The target is a phosphoglycerate mutase from Pseudomonadota.

Target sequence: MRPDAAPPPSVPAPAQGGTLLLIRHAPLDDQGRLTGRRDLTVSIDPAAIQALAALIGPVDHIAVSPAIRCRQTAAALWPVRDAVQDEALWEQDFGAWEGVSYAHLPDLGPMAPDDLARTAPPGGESFAQVCARIVPALERLASRGGRVAVVAHAGTVRAGLSRALGSVGAALAFRVAPLSLTELEPSPLGWAIGCVNLRAQGGGQPEGSQPGRG

Starting nanobody, numbered sequentially along its chain: EVQLVESGGGLVQAGGSLRLFCAASGFTISNYVMAWLRQAPGKRREWVAYIDPMGSTDYADSVRDRFTISRDNAKNTVSLQMNSLKPEDTAIYFCAAVHLYYPLDYDNANVYQHWGQGTQVTVSS

A model of the two together, with the target as the first chain:
Amino acid sequence: MRPDAAPPPSVPAPAQGGTLLLIRHAPLDDQGRLTGRRDLTVSIDPAAIQALAALIGPVDHIAVSPAIRCRQTAAALWPVRDAVQDEALWEQDFGAWEGVSYAHLPDLGPMAPDDLARTAPPGGESFAQVCARIVPALERLASRGGRVAVVAHAGTVRAGLSRALGSVGAALAFRVAPLSLTELEPSPLGWAIGCVNLRAQGGGQPEGSQPGRG
Amino acid sequence: EVQLVESGGGLVQAGGSLRLFCAASGFTISNYVMAWLRQAPGKRREWVAYIDPMGSTDYADSVRDRFTISRDNAKNTVSLQMNSLKPEDTAIYFCAAVHLYYPLDYDNANVYQHWGQGTQVTVSS
Repeated sequence: MRPDAAPPPSVPAPAQGGTLLLIRHAPLDDQGRLTGRRDLTVSIDPAAIQALAALIGPVDHIAVSPAIRCRQTAAALWPVRDAVQDEALWEQDFGAWEGVSYAHLPDLGPMAPDDLARTAPPGGESFAQVCARIVPALERLASRGGRVAVVAHAGTVRAGLSRALGSVGAALAFRVAPLSLTELEPSPLGWAIGCVNLRAQGGGQPEGSQPGRG
Repeated sequence: EVQLVESGGGLVQAGGSLRLFCAASGFTISNYVMAWLRQAPGKRREWVAYIDPMGSTDYADSVRDRFTISRDNAKNTVSLQMNSLKPEDTAIYFCAAVHLYYPLDYDNANVYQHWGQGTQVTVSS
């Protein structure tokens, strides 16, 4: 008979939240065209997924962008766990530039980083607008405490970095590879960066890897 | 008119060194990821190295620790120092550029917007 056990109170969450484990979805075949919010599927390499899962380690909560590529990636990483979809985690809406081949994408020329961050494709979002959308969602997710996995997009990871750096423009310079891990630790003193763009089995491109975009 | 012009290629014996240069005109490289790619006879073009506007670099495993990419924004140039050259490094080497605005995988040869004509590097055994 278990009488009474007053469950222990939830661990107090001092003013800081949990650890955010930001993961960019698996590679996809973008056919040489900018993906943005086009809802394309991925091909899952089981060895790559297993290596990444080992790198990530145990997680307490799983959140995912509604994009099918992110849901497929999360389902592969945690086949028996539920992931919570969060609309705020979507990739930058590239508007009229979605589906444009890389050779025909606009060449934006020189710009100060913050001006570049405020540049929006026609009918889409600027990166500054992406950050305004995503950072509050990441704060909310971190407030759950523990290790919170977030499977999303390059824009999502850059938005998290913008909060840690205190600079939206500087975050645009960061590379975010598919199946990479970026670890952020929110606190009242600021967001610590544990790692950025970490790949399982080290850096670099393996021989014969296929191109992909998310 | 945007142009990338490579120079510094040539014939070198295995174990030797070469330094390639890429001069950009018609744009400034400050907002661009710059890269070197190469194409050996009968093979597909492969990425060799890139350098982003903040100076962060990455290299293909086959050249890591032997090649060094660098950029000089004031001179609008990119270079590739190639040491300990091997016969398998024989290829046409291309300079390429893409705007940093797009969150692309820069180790993918298909993402670059601007290309040079290439310079031949031949490493004899």

Every structure and every change in binding described here is a prediction, not a measurement.

Where does the binder's N108D variant land relative to the starting design? On par in predicted binding, so the start remains the running best. Asn108, in CDR3, has no lasting contact with the target. Aspartate puts a negative charge near the target's Asp30, but any repulsion seems too weak to matter.

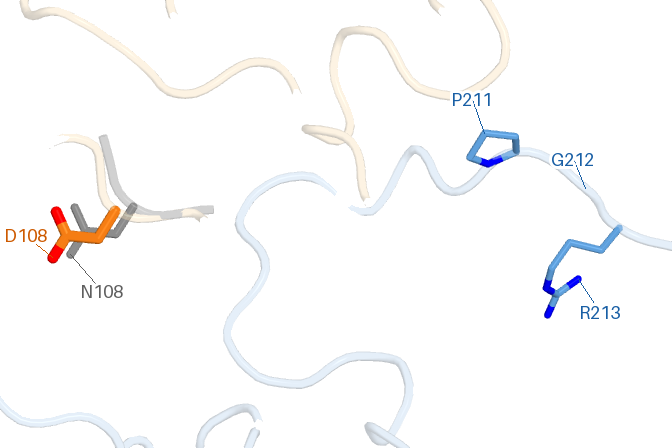
N108D, with the old side chain in gray, the new one in orange, and target Pro211, Gly212 and Arg213 in blue. Throughout, dashed lines are the polar contacts of just the one model drawn; the text follows the consensus of the predictions, so the two can differ.

Is binding preserved in the Y102I variant? No, it is predicted to fall, and tyrosine stays. The binder's Tyr102, in CDR3, rests against target Leu34, Trp97 and Leu105 and hydrogen-bonds to the backbone of target Pro106. Isoleucine still finds hydrophobic partners but has no hydroxyl, and that bond disappears. The binder also shifts, breaking the hydrogen bond from its Tyr101 to target Gln92.

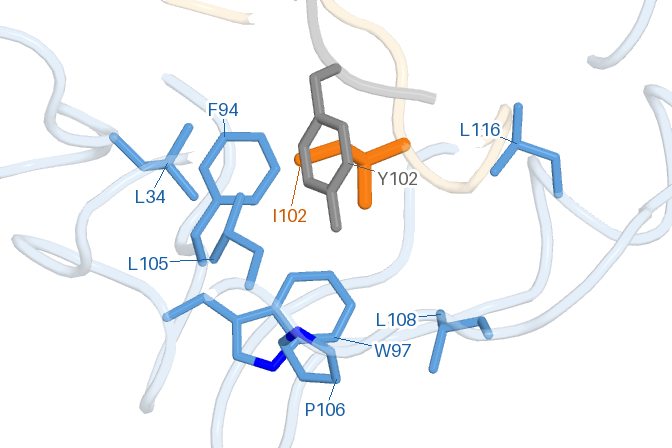
Y102I among target Leu34, Phe94, Trp97, Leu105 and Pro106.

Is Y101F+Y102I harmful or helpful to the complex? Neither; it is predicted to be roughly neutral and is not kept. The binder's Phe101 stays against target Phe94, Trp97 and Leu108, though both substituted positions lose their hydrogen bonds. The binder resettles, with its Pro103 meeting target Arg158 and Leu172 and its Asn108 bonding to target Asp30. These gains may explain why the pair is tolerated when Y102I alone is not.

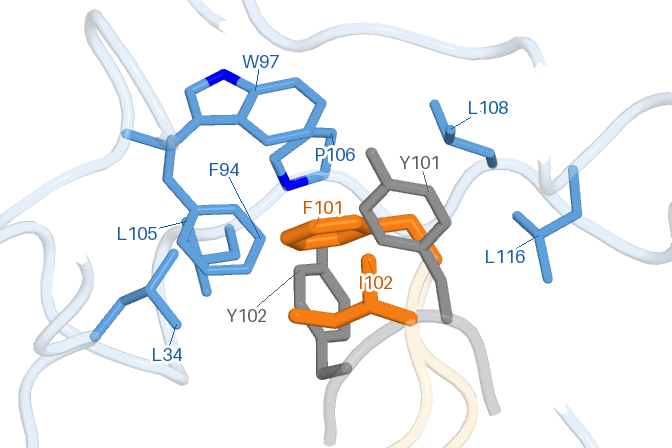
Y101F+Y102I with target Phe94, Trp97, Pro106 and Leu108.

Where does L100H land relative to the running best? About level in the prediction, and leucine is retained. Histidine at this CDR3 position lies against the same target residues, Leu116 and Leu172, so its ring appears an adequate stand-in for now.

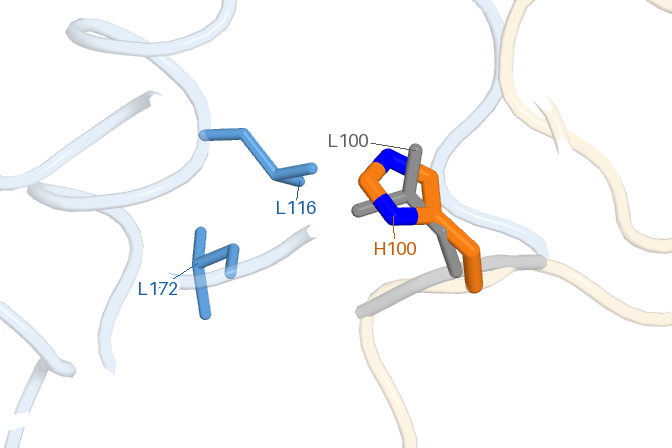
L100H beside target Leu116 and Leu172.

Does binding survive Y101H+D105P? It is predicted to drop sharply, and the pair is discarded. In the running best, binder Tyr101 sits among target Phe94, Trp97, Leu108 and Leu116, while binder Asp105 forms a salt bridge with target Arg24. The variant cannot be placed reliably on the target, so its contacts are unknown. A more polar ring, a lost charge or proline's constraint on CDR3 could each contribute.

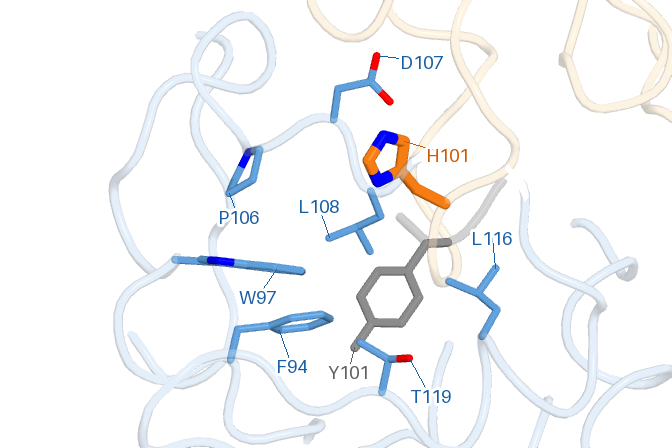
Y101H with target Phe94, Trp97, Leu108, Leu116 and Thr119.

Is N31S harmful or helpful? Helpful, by prediction, and it becomes the running best. The binder's Asn31, in CDR1, hydrogen-bonds to the backbone of target Gly109 and Met111, whereas serine only grazes that loop as the binder repositions. A shorter side chain may let the surfaces settle more comfortably, but the contacts alone do not explain the gain.

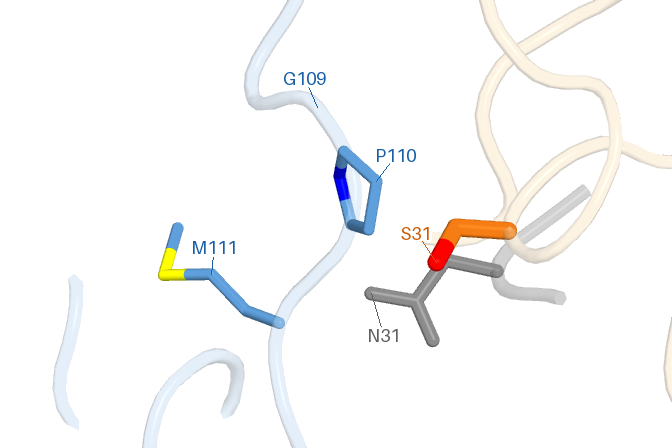
N31S next to target Gly109, Pro110 and Met111.

Where does Y112F fall against the running best? Predicted binding is on par, and the substitution is left out. Binder Tyr112, in CDR3, merely brushes the target's Tyr102, and phenylalanine is similarly peripheral, suggesting that the hydroxyl matters little. Polar contacts appear elsewhere, including a salt bridge from binder Asp52 to target Arg175, without a clear benefit.

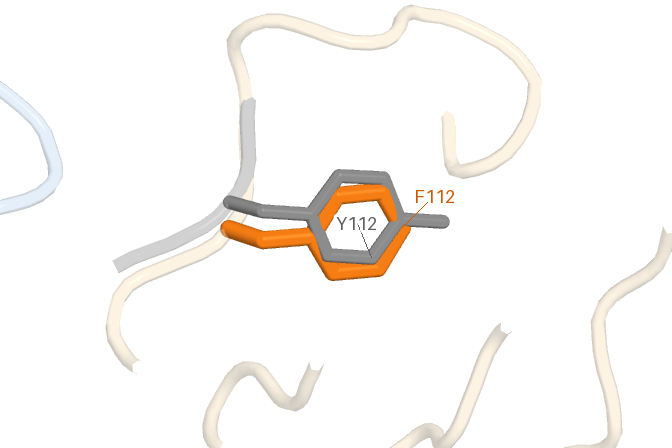
Y112F, with no target residue near enough to be drawn.

Is binding preserved in the P103A variant? Preserved and improved in the prediction, so P103A joins N31S in the running best. The binder's Pro103 leans on target Phe94, while alanine makes no consistent contact. Since the contacts offer no explanation, one possibility is that removing proline's rigid ring lets CDR3 seat its neighboring side chains better.

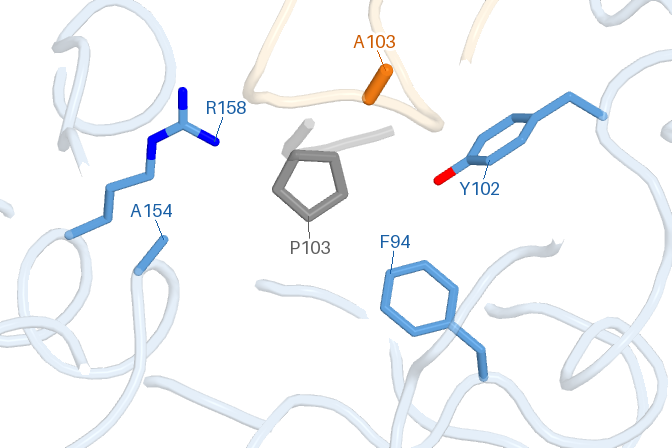
P103A near target Phe94, Tyr102, Ala154 and Arg158.

Does Y102V harm or help the complex? It is predicted to do severe harm and is rejected. Binder Tyr102 now nestles among target Leu34, Trp97, Tyr102, Leu105 and Leu108, still bonded to the backbone of target Pro106. With valine, the binder moves and this position ends up against target Phe127 and Leu172. The small branched side chain probably cannot hold the loop where the aromatic ring does.

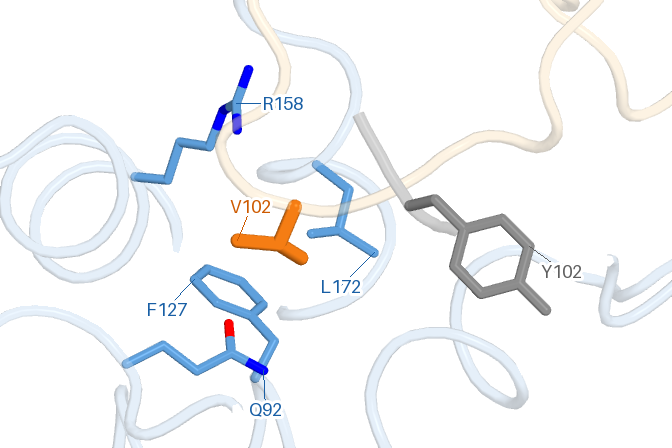
Y102V, with the old binder laid onto the new pose, near target Gln92, Phe127, Arg158 and Leu172.

Where does L100H land when made in the present running best? Below it in predicted binding, so leucine stays. This time histidine loses the contact with target Leu116, and the binder's His99 and His114 lose their holds on target Met111 and Asp107, respectively. The substitution was neutral earlier, which suggests that histidine serves only when the surrounding loop keeps it against the target.

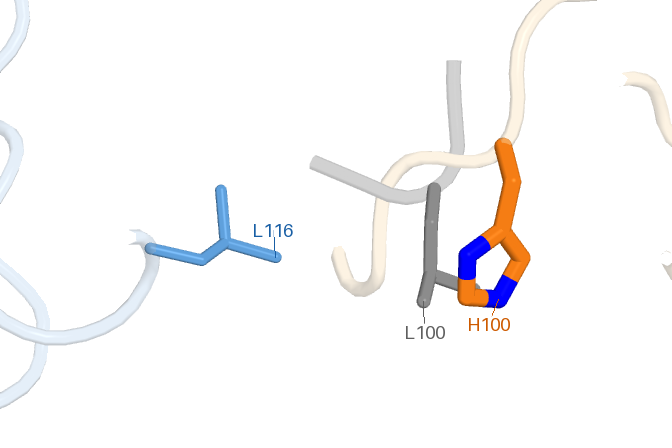
L100H beside target Leu116.

Is binding preserved with N108K? Yes, it is predicted to be essentially unchanged, and the running best stands. Binder Asn108 by now hydrogen-bonds to target Asp30, and lysine replaces that bond with a salt bridge. The cost of desolvating and ordering a long charged side chain may cancel the attraction.

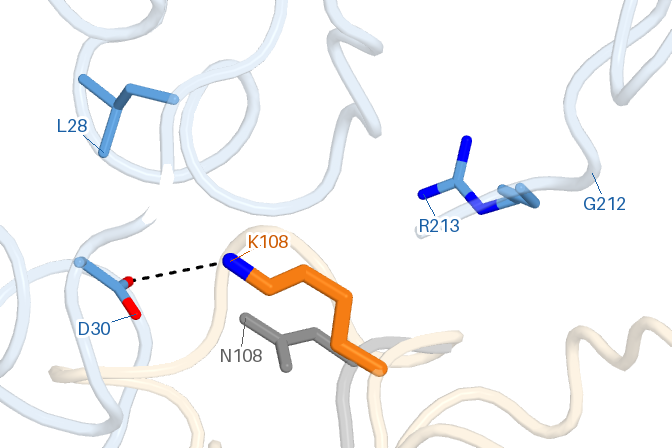
N108K with target Leu28, Asp30, Gly212 and Arg213.

Is Y101R harmful or helpful? Very harmful to the modelled complex, and it is dropped. Binder Tyr101 fills the hydrophobic patch of target Phe94, Trp97, Leu108 and Leu116 and bonds to the backbone of target Thr119. Arginine goes instead to target Leu105 and Pro106, and the binder shifts, pulling its Tyr102 off target Trp97. The patch likely accommodates a neutral ring much better than a charge.

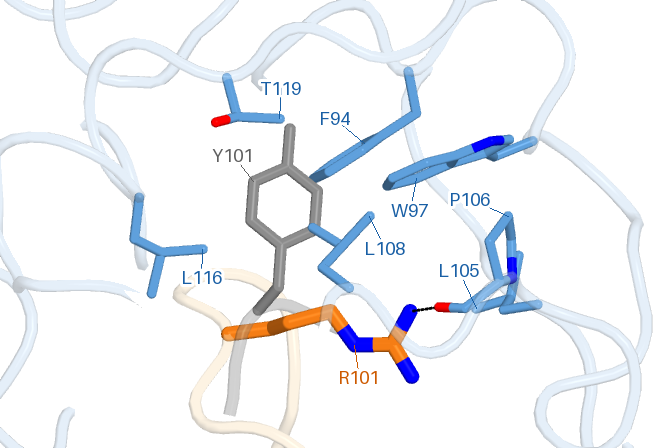
Y101R among target Phe94, Trp97, Leu105, Pro106 and Leu108.

Where does L104V stand relative to the running best? Level with it in the prediction, and it is not carried forward. The binder's Leu104, in CDR3, contacts target Ala154, while valine contacts target Tyr102. Trading one modest hydrophobic contact for another appears to cost little.

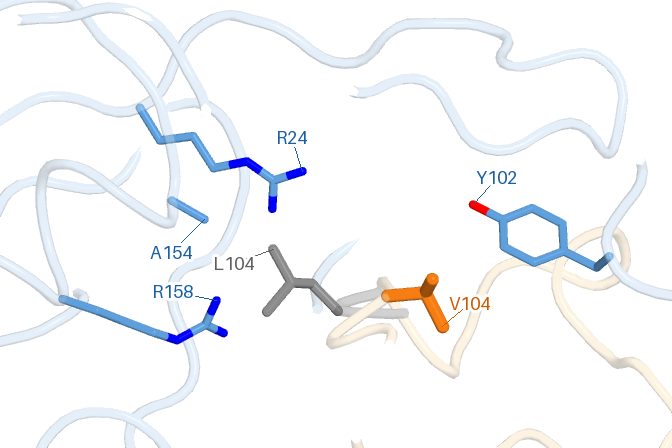
L104V near target Arg24, Tyr102, Ala154 and Arg158.

Does the N110M variant preserve binding? Yes, predicted binding is about the same, and asparagine is retained. Binder Asn110, in CDR3, only skims the target loop around Asp30, whereas methionine lies against target Gln31 and Gly32. This polar stretch probably offers a hydrophobic side chain little reward.

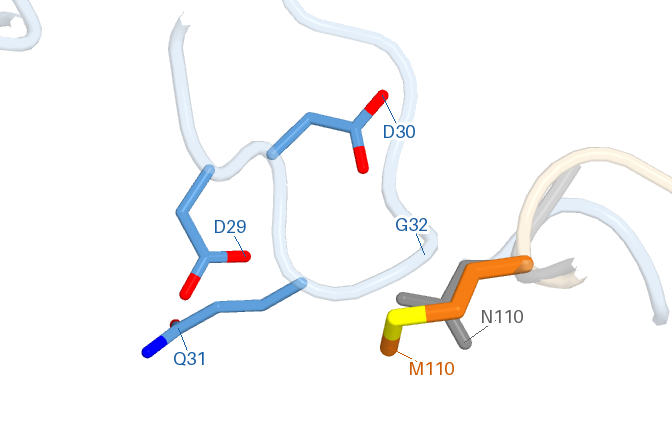
N110M along target Asp29, Asp30, Gln31 and Gly32.

Is V111S+H114N harmful or helpful to the complex? Helpful, as computed, and both CDR3 substitutions enter the running best. Binder Ser111 keeps valine's contact with target Tyr102 and adds a hydrogen bond to target Asp30, while binder Asn114 gives up histidine's bond to target Asp107. Elsewhere, binder Leu104 gains contact with target Arg24, and binder Tyr106 with target Arg175. A hydroxyl is a natural partner for aspartate, but neither substitution is tried alone, so the credit cannot be divided.

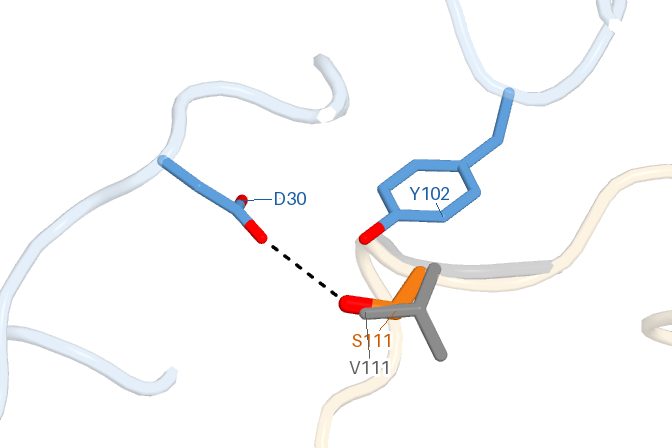
V111S with target Asp30 and Tyr102.

Where does L104W land against the running best? Below it in predicted binding, so leucine remains. Binder Leu104 fits against target Arg24 and Ala154. Tryptophan reaches target Phe94 and Arg158 but leaves Arg24, and binder Tyr106 comes away from target Arg175. Given that valine was tolerated, the large ring may be too bulky for the loop's preferred arrangement.

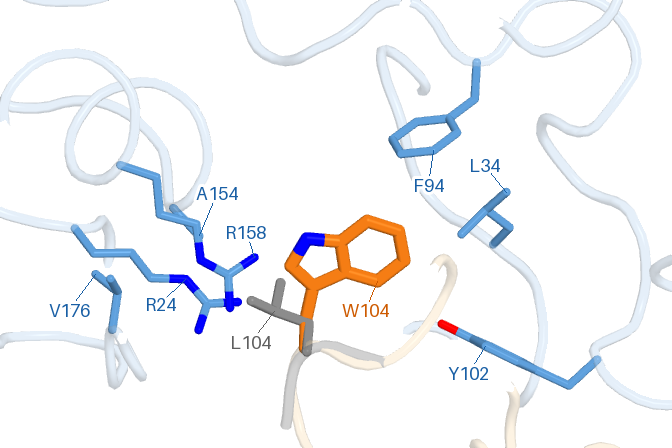
L104W among target Arg24, Phe94, Ala154 and Arg158.

Is binding preserved when S31N restores the original CDR1 residue? No, it is predicted to weaken, and serine is kept. Both residues touch target Pro110 and bond to the backbone of target Met111. With asparagine, however, binder His99 loses contact with that methionine, and binder Ser111 loses its bond to target Asp30. Serine is thus favored in both directions, perhaps through how the whole binder sits.

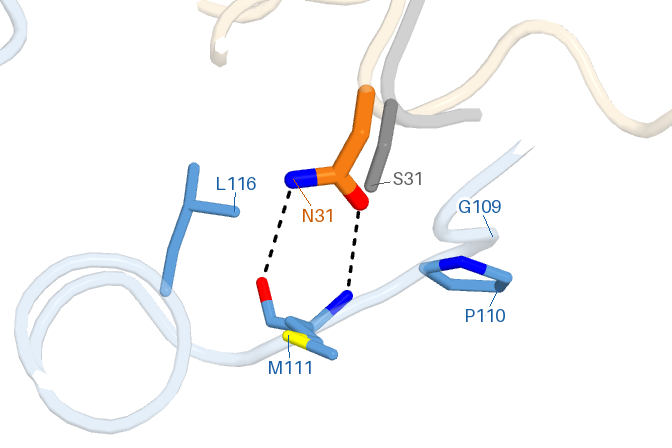
S31N beside target Gly109, Pro110, Met111 and Leu116.

Is Q113D harmful or helpful? Harmful in the prediction, and it is not adopted. Binder Gln113, in CDR3, lies against target Tyr102 and hydrogen-bonds to the backbone of target Leu105. Aspartate touches only target Ala103, and binder Ser111 loses its contacts with target Asp30 and Tyr102. The shorter, charged side chain probably lacks the reach and hydrogen-bond donor that glutamine supplies.

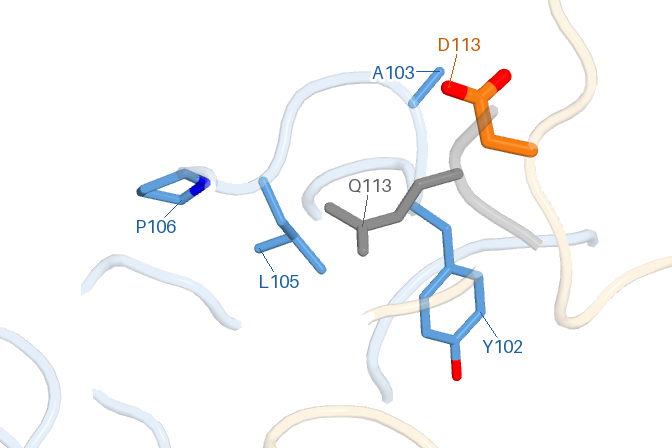
Q113D near target Tyr102, Ala103, Leu105 and Pro106.

The best design overall carries N31S+P103A+V111S+H114N. It ranks far above the start in predicted binding, and its interface is modelled with confidence.

Final sequence: EVQLVESGGGLVQAGGSLRLFCAASGFTISSYVMAWLRQAPGKRREWVAYIDPMGSTDYADSVRDRFTISRDNAKNTVSLQMNSLKPEDTAIYFCAAVHLYYALDYDNANSYQNWGQGTQVTVSS

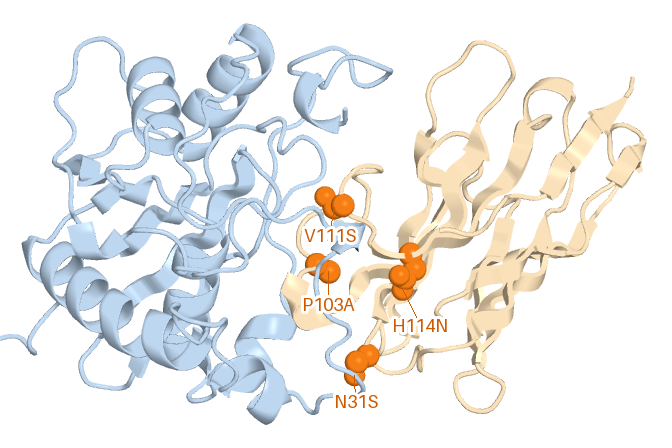
The final complex, with the target in pale blue, the binder in pale orange, and side chains that differ from the start as orange spheres.

Against this target, the predictions favor an interface carried by CDR3, with aromatic rings at binder positions 101 and 102 against the hydrophobic surface around target Phe94, Trp97, Leu105 and Leu108. Tyrosine suits both, adding hydrogen bonds to the target's backbone. Around them, the binder does best with leucine at 100, a moderate aliphatic side chain at 104, glutamine at 113, alanine over proline at 103, and serine over asparagine at 31. Its Ser111 and Asn114 are favored as a pair. Salt bridges from binder Asp105 to target Arg24 and from binder Asp52 to target Arg175 also feature in the model, though neither is tested alone.

The substitutions tried at binder positions 108, 110 and 112 make little predicted difference. The predictions weigh most heavily against arginine at 101, valine at 102 and Y101H+D105P. They also disfavor isoleucine at 102 on its own, tryptophan at 104, aspartate at 113, and histidine at 100 once Ser31 and Ala103 are in place.